Scientist: The target is a phage protein with this sequence: MRLKKNRLKPYLLKKHQTIKTNEGLKRTSYSDEGVTIYAEIWPASGNVQAELYGQRLSYILNALVERDTTINELDGLCIDSDDVTHKVISIKTYSNHKVLELEDVRNR

The starting binder is this nanobody: QVQLVESGGGMVQPGGSLRLSCAASGFTISEYSMSWVRRAPGKGPEWVSVIIRYGDFTSYADSVEGRFTISRDNAKNTLYLQMNSLKPEDTALYYCARTDPRRPGAYDYWGQGTQVTVSS

A model of the two together, with the target as the first chain:
């Protein structure tokens, strides 16, 4: 298996943070600064959420990154935007690469 | 003009095999990440497999891992899906799709699809 880094595209990754509101509730936040990661991204669509509540369509993307990419579940990825558009919901790590599952966060 | 034409579908018994083809024209297939996507009756699209542009990295949905193999023949400009150990839940209309290089969350071209029916 060959992964060619020069064919991966740059994307901004913002680190996930958990903060408490004034009411003591925990919520997700992202760091103000991001780091560039390199990935190939493709659609891996699903249609699960629309059936239950009629509002939310889950659009799952997958991404291929190099194994040395520093990334954690719940980190935010900025795809065609300066703002986080997707969160990392799973990471599978292989010998030379990682495969990420990404979920659109804009349709809450 | 970009065109994708799927073929090779049919009826098969559980445990059987089929090989789907997707003939591409108007572009060089190795320059794009290419996917197989299926739509079962009454359901939305379900991603099946990808082969990444400029390489031979492949990935599969969990439901087909170990049974399906995506490949391409660059000389024929054709994408393939070898489907083994077919199950009734694999019954669907199968499309090949090209990943939009400018919008990686989207497919910009789809074929017309080829029907696979696995009868129990």
């Amino acid at each position: 298996m060959r992964l060619k880094k020069n064919r991966l595209k740059p994307y901004l990754l913002k680190k996930h943070q958990t903060i408490k509101t004034n009411e003591g509730l925990k919520r997700t936040s992202y760091s103000d600064e991001g780091v560039t990661i390199y990935a190939e991204i493709w659609p891996a669509s699903g249609n699960v959420q629309a059936e239950l509540y009629g509002q939310r369509l889950s659009y799952i993307l997958n991404a291929l990154v190099e194994r040395d990419t520093t990334i954690n579940e719940l980190d935010g990825l900025c795809i065609d935007s300066d703002d986080v558009t997707h969160k990392v919901i799973s990471i599978k790590t292989y010998s030379n690469h990682k495969v990420l599952e990404l979920e659109d966060v804009r349709n809450r | 003009q970009v065109q994708l034409v799927e073929s090779g579908g049919g009826m098969v018994q559980p445990g059987g095999s089929l090989r789907l083809s997707c003939a591409a024209s108007g572009f060089t297939i190795s320059e794009y990440s290419m996917s197989w996507v299926r739509r079962a009756p009454g359901k939305g699209p379900e991603w099946v497999s990808v082969i990444i542009r400029y390489g031979d990295f492949t990935s599969y949905a969990d439901s087909v891992e170990g049974r399906f193999t995506i490949s391409r023949d660059n000389a024929k400009n054709t994408l393939y899906l070898q489907m083994n150990s077919l199950k009734p839940e694999d019954t669907a209309l199968y499309y090949c799709a090209r990943t939009d290089p400018r919008r990686p969350g989207a497919y910009d071209y789809w074929g017309q699809g080829t029907q696979v029916t696995v009868s129990s």

Where do they meet?

Colleague: Mainly along the target strand running from Glu40 to Pro43, with each chain numbered sequentially rather than by an antibody scheme. Binder Trp47, Val50, Ile52 and Phe57 surround target Trp42, while binder Ser33 and Arg53 make polar contacts with target Glu40. CDR3 reaches target Lys9, Ile41, Pro43 and Ile79. All structures and changes in binding here come from computation, not measurement.

Scientist: What does T99L/R102T do? In CDR3, Thr99 grazes target Ile41, Trp42 and Pro43, and Arg102 grazes target Lys9 and Asp80.

Colleague: Predicted affinity rises, so this candidate becomes the baseline for further replacements. Leu99 rests against target Trp42, the binder moves, and its Gly105 gains a backbone hydrogen bond with target Ile41. Leucine probably suits the aromatic ring better than polar threonine, though either replacement could be responsible.

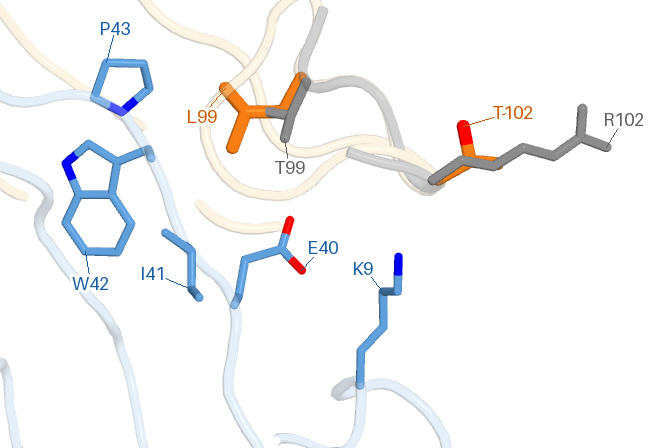
T99L/R102T, with old side chains gray, new ones orange, and target Lys9 and Glu40 to Pro43 blue. These views use one predicted model apiece and draw its polar contacts as dashes; a bond that most other predictions lack is treated as absent in the text.

Scientist: And Y54F, in CDR2, where Tyr54 lies against target Arg7?

Colleague: Computed binding is about level, and the baseline stands. Phenylalanine keeps that contact, suggesting that the hydroxyl adds little in this pose.

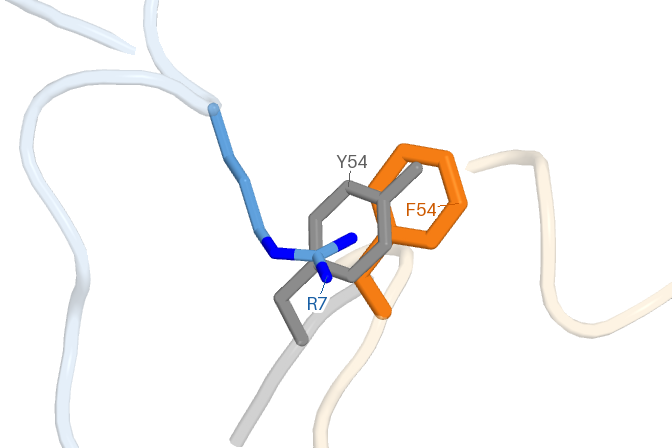
Y54F beside target Arg7.

Scientist: Ala106 in CDR3 only brushes target Pro43 and Glu51. What about A106M?

Colleague: Predicted affinity hardly changes. Methionine finds no lasting partner on the target, so its extra length seems to go unused.

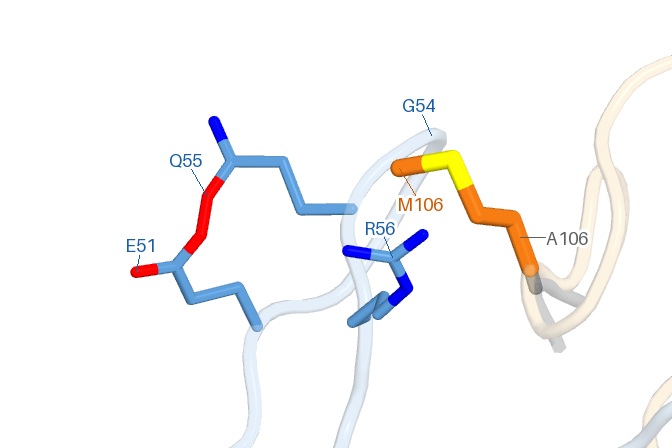
A106M with target Glu51, Gln55 and Arg56.

Scientist: How does A106L fare at that same lightly engaged alanine?

Colleague: By the model, it is about as likely to bind as the baseline. Leucine skims target Glu51, Gln55, Arg56 and Leu57, a mostly polar patch that probably offers it little burial.

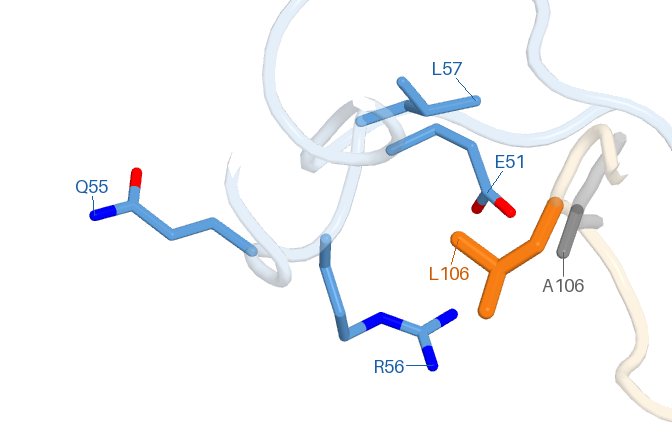
A106L with target Glu51, Gln55, Arg56 and Leu57.

Scientist: Take L99I/Y107K in CDR3. Leu99 meets target Trp42, and Tyr107 covers target Pro43 and Val48.

Colleague: Predicted affinity falls. Ile99 still meets target Trp42, but Lys107 keeps only target Pro43. The binder repositions, separating its Ile52 from target Trp42 and breaking the salt bridge from its Arg53 to target Glu40. Losing a broad ring over a nonpolar surface may hurt, as may isoleucine's different branching.

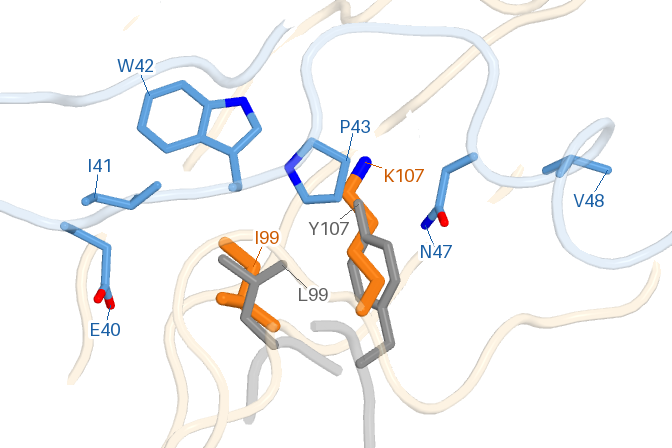
L99I/Y107K with target Trp42, Pro43 and Val48.

Scientist: What happens with I52T/A106L? Ile52 in CDR2 contacts target Glu40, Trp42 and Leu64, while binder Ala106 is just within reach of target Pro43 and Glu51.

Colleague: The pair is predicted to impair binding. Thr52 loses target Trp42 and only grazes the other two, Leu106 reaches target Gln49, and binder Arg53 loses its salt bridge. Since A106L alone is neutral, the likely cause is that threonine is too small and polar to fill isoleucine's place.

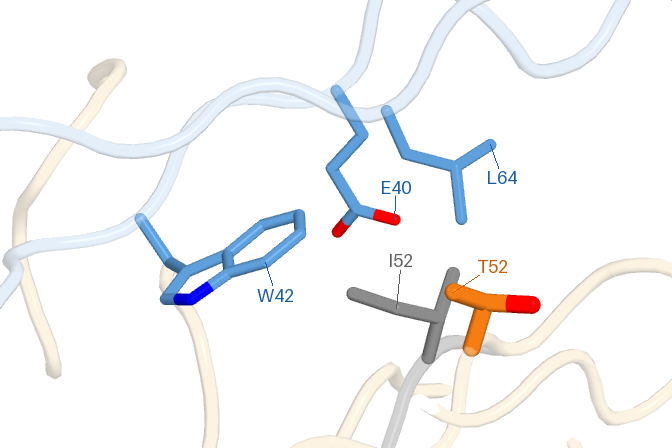
I52T with target Glu40, Trp42 and Leu64.

Scientist: Suppose the binder's Ala106, at the fringe of target Pro43 and Glu51, becomes polar through A106T.

Colleague: Computed binding holds steady. Threonine makes only glancing contact with target Pro43, which fits a tolerant position at the edge of the interface.

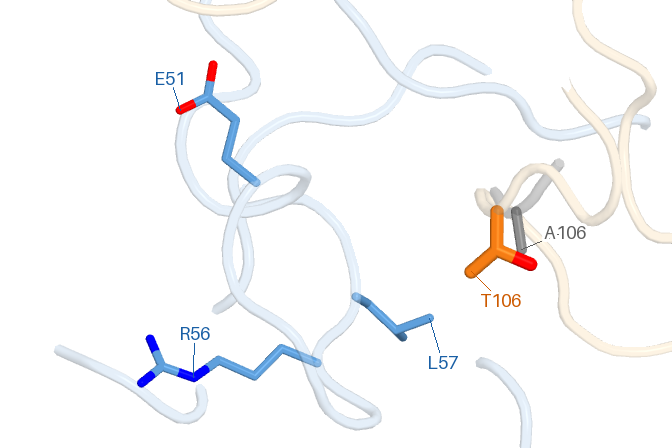
A106T with target Glu51, Arg56 and Leu57.

Scientist: Val50 in CDR2 sits against target Trp42. What does V50N give?

Colleague: A candidate that is less likely to bind, by the model. Asparagine still meets target Trp42, but the binder settles differently and its Trp47 loses that ring, although its Tyr54 and Asp56 gain contacts with target His97. An amide is probably costly to bury in this hydrophobic cluster.

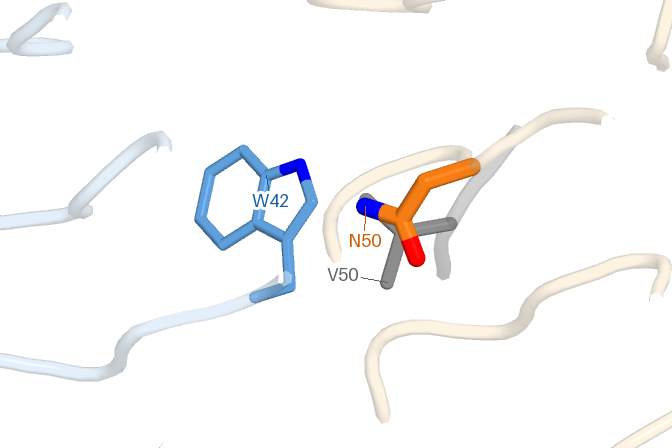
V50N beside target Trp42.

Scientist: Consider P104L/G105D in CDR3. Pro104 nestles against target Tyr11, Ile41, Ile79 and Asp80, and Gly105 shares a backbone hydrogen bond with target Ile41.

Colleague: Computed binding goes down. Leu104 keeps those partners except target Asp80. Asp105 leans on target Arg56 but gives up the backbone bond, while binder Tyr107 gains a hydrogen bond to target Pro43. Proline and glycine may together set a loop shape that the new pair holds poorly.

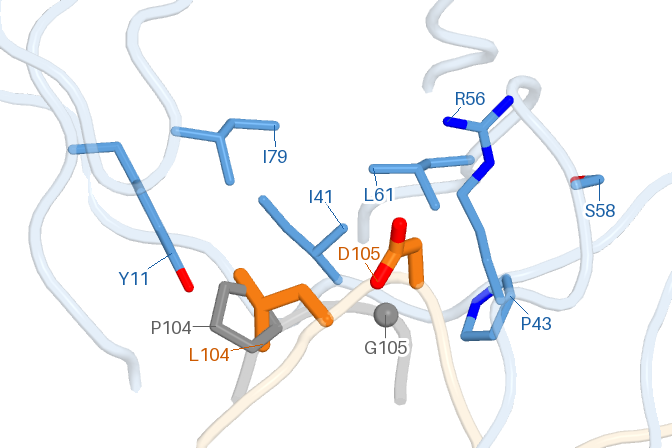
P104L/G105D with target Tyr11, Ile41, Arg56 and Ile79.

Scientist: What about I52F/F57Y in CDR2? Ile52 touches target Glu40, Trp42 and Leu64, and Phe57 touches target Leu64, His97 and Val99.

Colleague: Predicted affinity falls. Phe52 retains isoleucine's partners, whereas Tyr57 keeps target His97 but trades Leu64 and Val99 for Leu3. The hydroxyl may suit that nonpolar patch poorly, or the ring at 52 may crowd it; this candidate cannot separate the two.

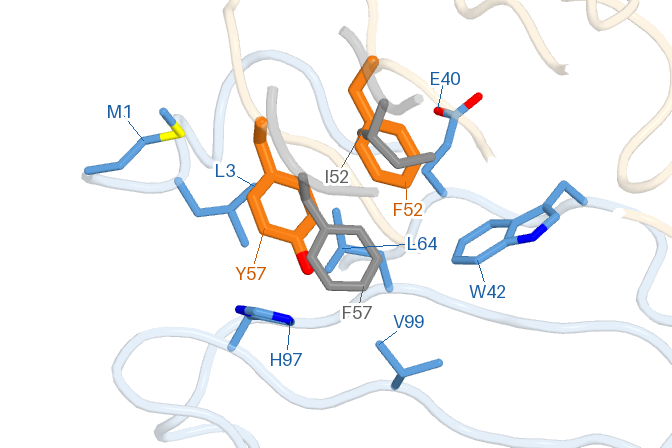
I52F/F57Y with target Leu3, Trp42, Leu64, His97 and Val99.

Scientist: And V50M, replacing the binder's valine against target Trp42?

Colleague: It is predicted to impair binding. Methionine maintains the contact, and the binder moves so that its Trp47 gains a backbone hydrogen bond with target Gly46. Those contacts don't explain the decline, but together with V50N it suggests a need for something both compact and nonpolar.

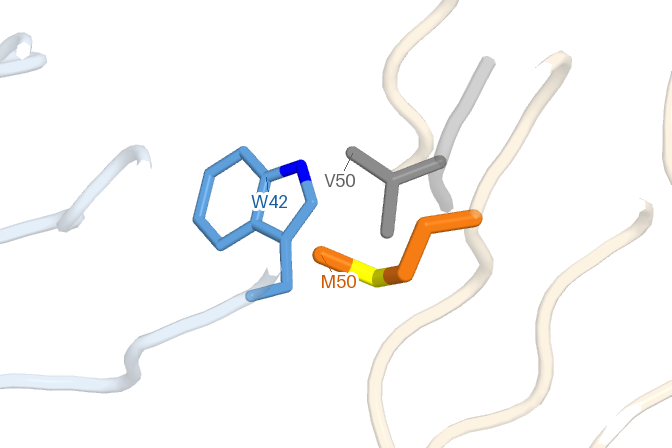
V50M beside target Trp42.

Scientist: How does R53A/A106I come out? Arg53 in CDR2 forms the salt bridge with target Glu40, and binder Ala106 brushes target Pro43 and Glu51.

Colleague: Computed binding goes up, and both replacements join the baseline. Ala53 merely grazes target Asn6, and Ile106 has no consistent partner. Elsewhere, binder Ser33 closes against target Glu40 and binder Tyr54 reaches target Glu66, though binder Pro45 and Pro101 lose contacts. Removing the bulky arginine may let its neighbors settle, but neither replacement is tested alone. The salt bridge, at least, appears dispensable.

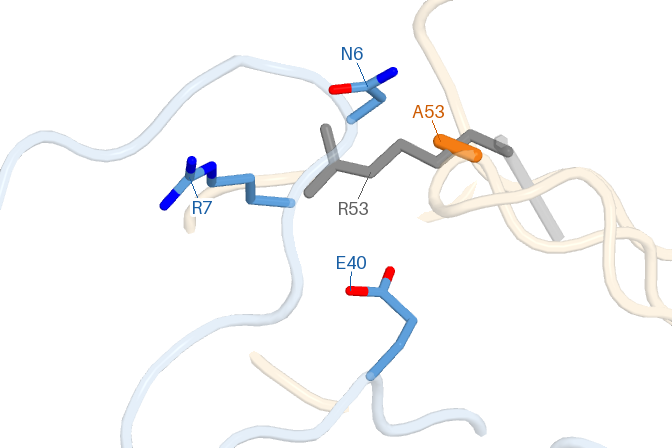
R53A with target Asn6, Arg7 and Glu40.

Scientist: Binder Tyr54 now lies along target Asn6, Arg7 and Leu8 and hydrogen-bonds to target Glu66, while binder Ile106 is unengaged. What does Y54V/I106Q do?

Colleague: The model makes this candidate less likely to bind. Val54 retains only target Arg7 and Leu8, and Gln106 skims target Gln55. Given the tolerance at 106, the probable cost is losing tyrosine's reach and hydrogen bond.

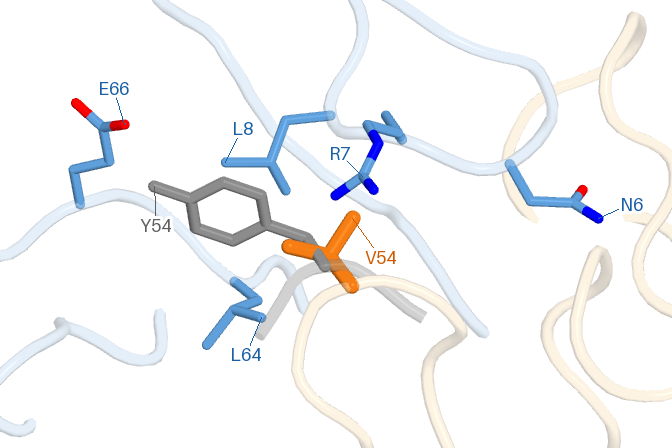
Y54V with target Asn6, Arg7, Leu8 and Glu66.

Scientist: What about G105R, at the CDR3 glycine whose backbone pairs with target Ile41?

Colleague: Predicted affinity is essentially unchanged, so glycine stays. Arginine meets target Leu61 and forms a salt bridge with target Asp80, but the backbone bond goes, and binder Pro104 leaves target Ile79 and Asp80. The gains and losses seem to cancel.

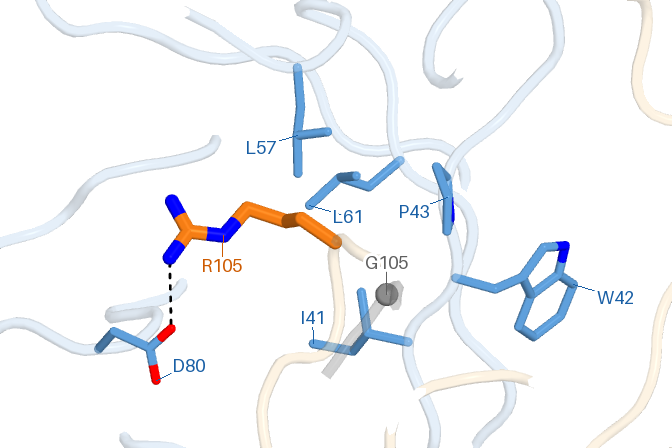
G105R with target Ile41, Leu61 and Asp80.

Scientist: Take I52T/D100S. In this baseline, binder Ile52 contacts target Glu40 and Trp42, and Asp100 in CDR3 has no regular target partner.

Colleague: Computed binding drops. Thr52 contacts target Trp42 and Leu64, and Ser100 stays unengaged. Despite new contacts at target Arg7 and Val48, binder Gly105 loses its backbone bond and binder Ser33 loosens from target Glu40. Threonine may again fill the space poorly, though the binder's Asp100 could also help shape CDR3.

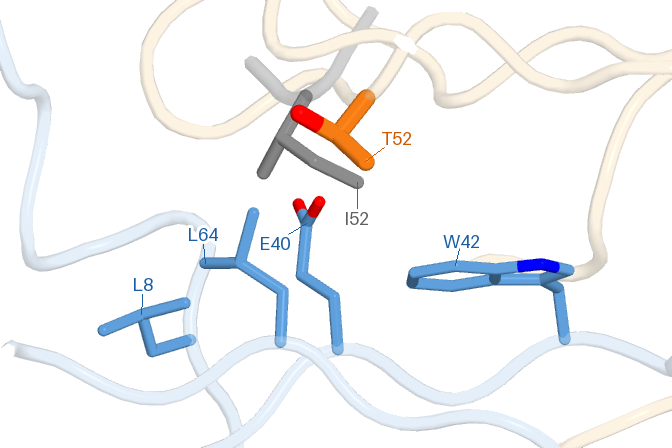
I52T with target Leu8, Glu40, Trp42 and Leu64.

Scientist: And E31D/I52T? Glu31 in CDR1 makes no lasting target contact, and binder Ile52 sits against target Glu40 and Trp42.

Colleague: Predicted affinity falls sharply. In a rearranged complex, Asp31 gains a salt bridge and a backbone hydrogen bond with target Arg7, but Thr52 loses target Trp42. Every candidate carrying I52T declines, which suggests that new polar contacts don't make up for isoleucine's fit, though E31D may add to this loss.

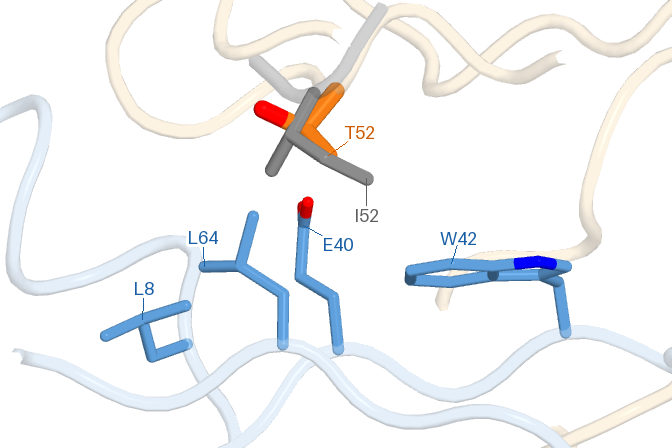
I52T near target Leu8, Glu40, Trp42 and Leu64.

Scientist: Ser33 in CDR1 sits close against target Glu40 and hydrogen-bonds to it. What comes of S33R?

Colleague: It is predicted to impair binding severely. Arginine forms a salt bridge with target Glu40 and a hydrogen bond to the backbone of target Ile41, but brings its positive charge near target Lys9. The binder is displaced, losing the hydrogen bonds from its Tyr54 and Gly105. Both bulk and repulsion probably count against arginine here.

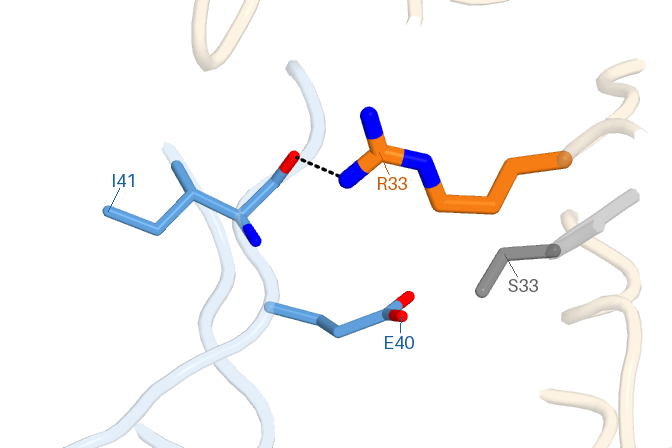
S33R with target Glu40 and Ile41.

Scientist: What about Y54K/Y107T? Binder Tyr54 spans target Asn6, Arg7, Leu8 and Glu66, and binder Tyr107 rests on target Pro43.

Colleague: This candidate is far less likely to bind, by the model. Lys54 holds only target Arg7, and Thr107 leaves target Pro43 to graze Val48 and Glu51. The binder also moves, drawing its Ile52 off target Trp42. Both rings plausibly supply surface that these replacements cannot, though their shares are unknown.

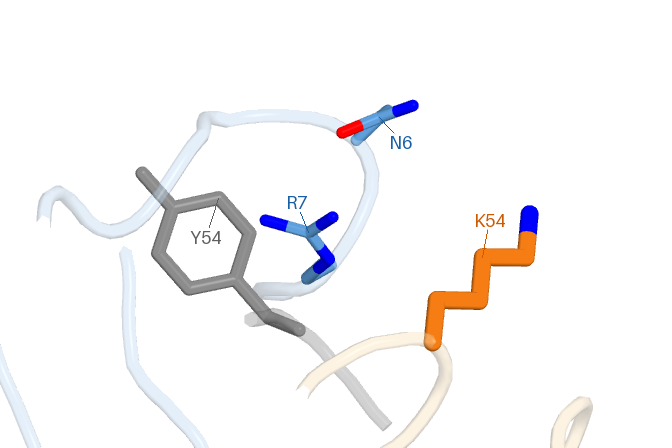
Y54K with target Asn6 and Arg7, the old binder overlaid on the new pose.

Scientist: Gly55 in CDR2 has no stable contact with the target. How does G55D fare?

Colleague: Predicted affinity rises, making this the baseline. Asp55 hydrogen-bonds to target His97. As the binder readjusts, its Glu31 and Pro45 gain backbone hydrogen bonds with target Arg7 and Val48 respectively, while its Ser33 and Ile52 ease away from target Glu40. A short carboxylate suits a histidine donor, so that bond and the altered pose probably both contribute.

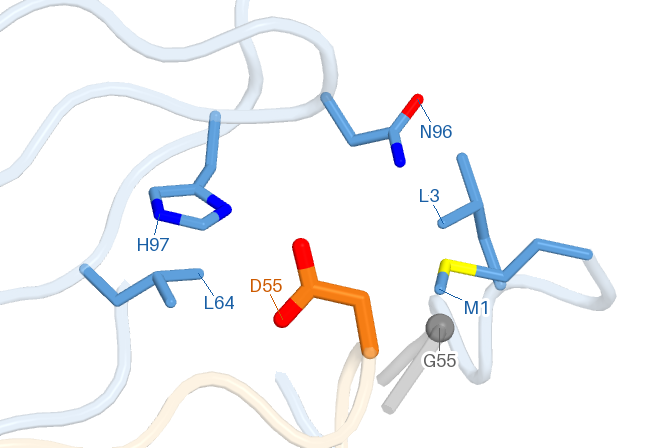
G55D with target Leu3, Leu64, Asn96 and His97.

Scientist: Which design is best overall?

Colleague: The one carrying R53A/G55D/T99L/R102T/A106I. Its predicted binding is far better than the start's, with moderate confidence in the modelled interface. Its sequence is: QVQLVESGGGMVQPGGSLRLSCAASGFTISEYSMSWVRRAPGKGPEWVSVIIAYDDFTSYADSVEGRFTISRDNAKNTLYLQMNSLKPEDTALYYCARLDPTRPGIYDYWGQGTQVTVSS

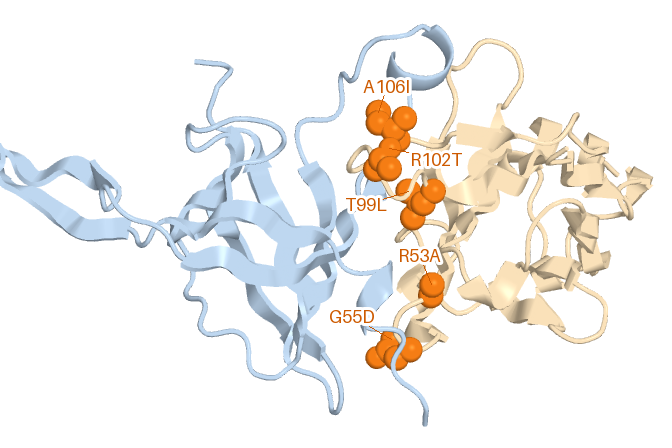
The whole final complex, with the target pale blue, the binder pale orange, and side chains that differ from the start as orange spheres.

Scientist: So what does this target want from a binder?

Colleague: The predictions favor a snug hydrophobic collar around target Trp42, made of binder Trp47, Val50, Ile52, Phe57 and Leu99. They favor aromatic rings at binder 54, against the target's N-terminal region, and at 107, over target Pro43 and Val48. Short polar side chains suit binder 33 and 55, with serine facing target Glu40 and aspartate facing target His97. Binder Pro104 and Gly105 hold CDR3 against target Ile41, alanine suffices at 53, and 106 tolerates variety.

They disfavor polar or larger residues at binder 50 and 52, arginine at 33, and removal of the rings at 54 and 107, although the evidence for 52, 54 and 107 comes from paired replacements. An added salt bridge brings no predicted gain in the candidates where it comes at the expense of close packing or a backbone hydrogen bond.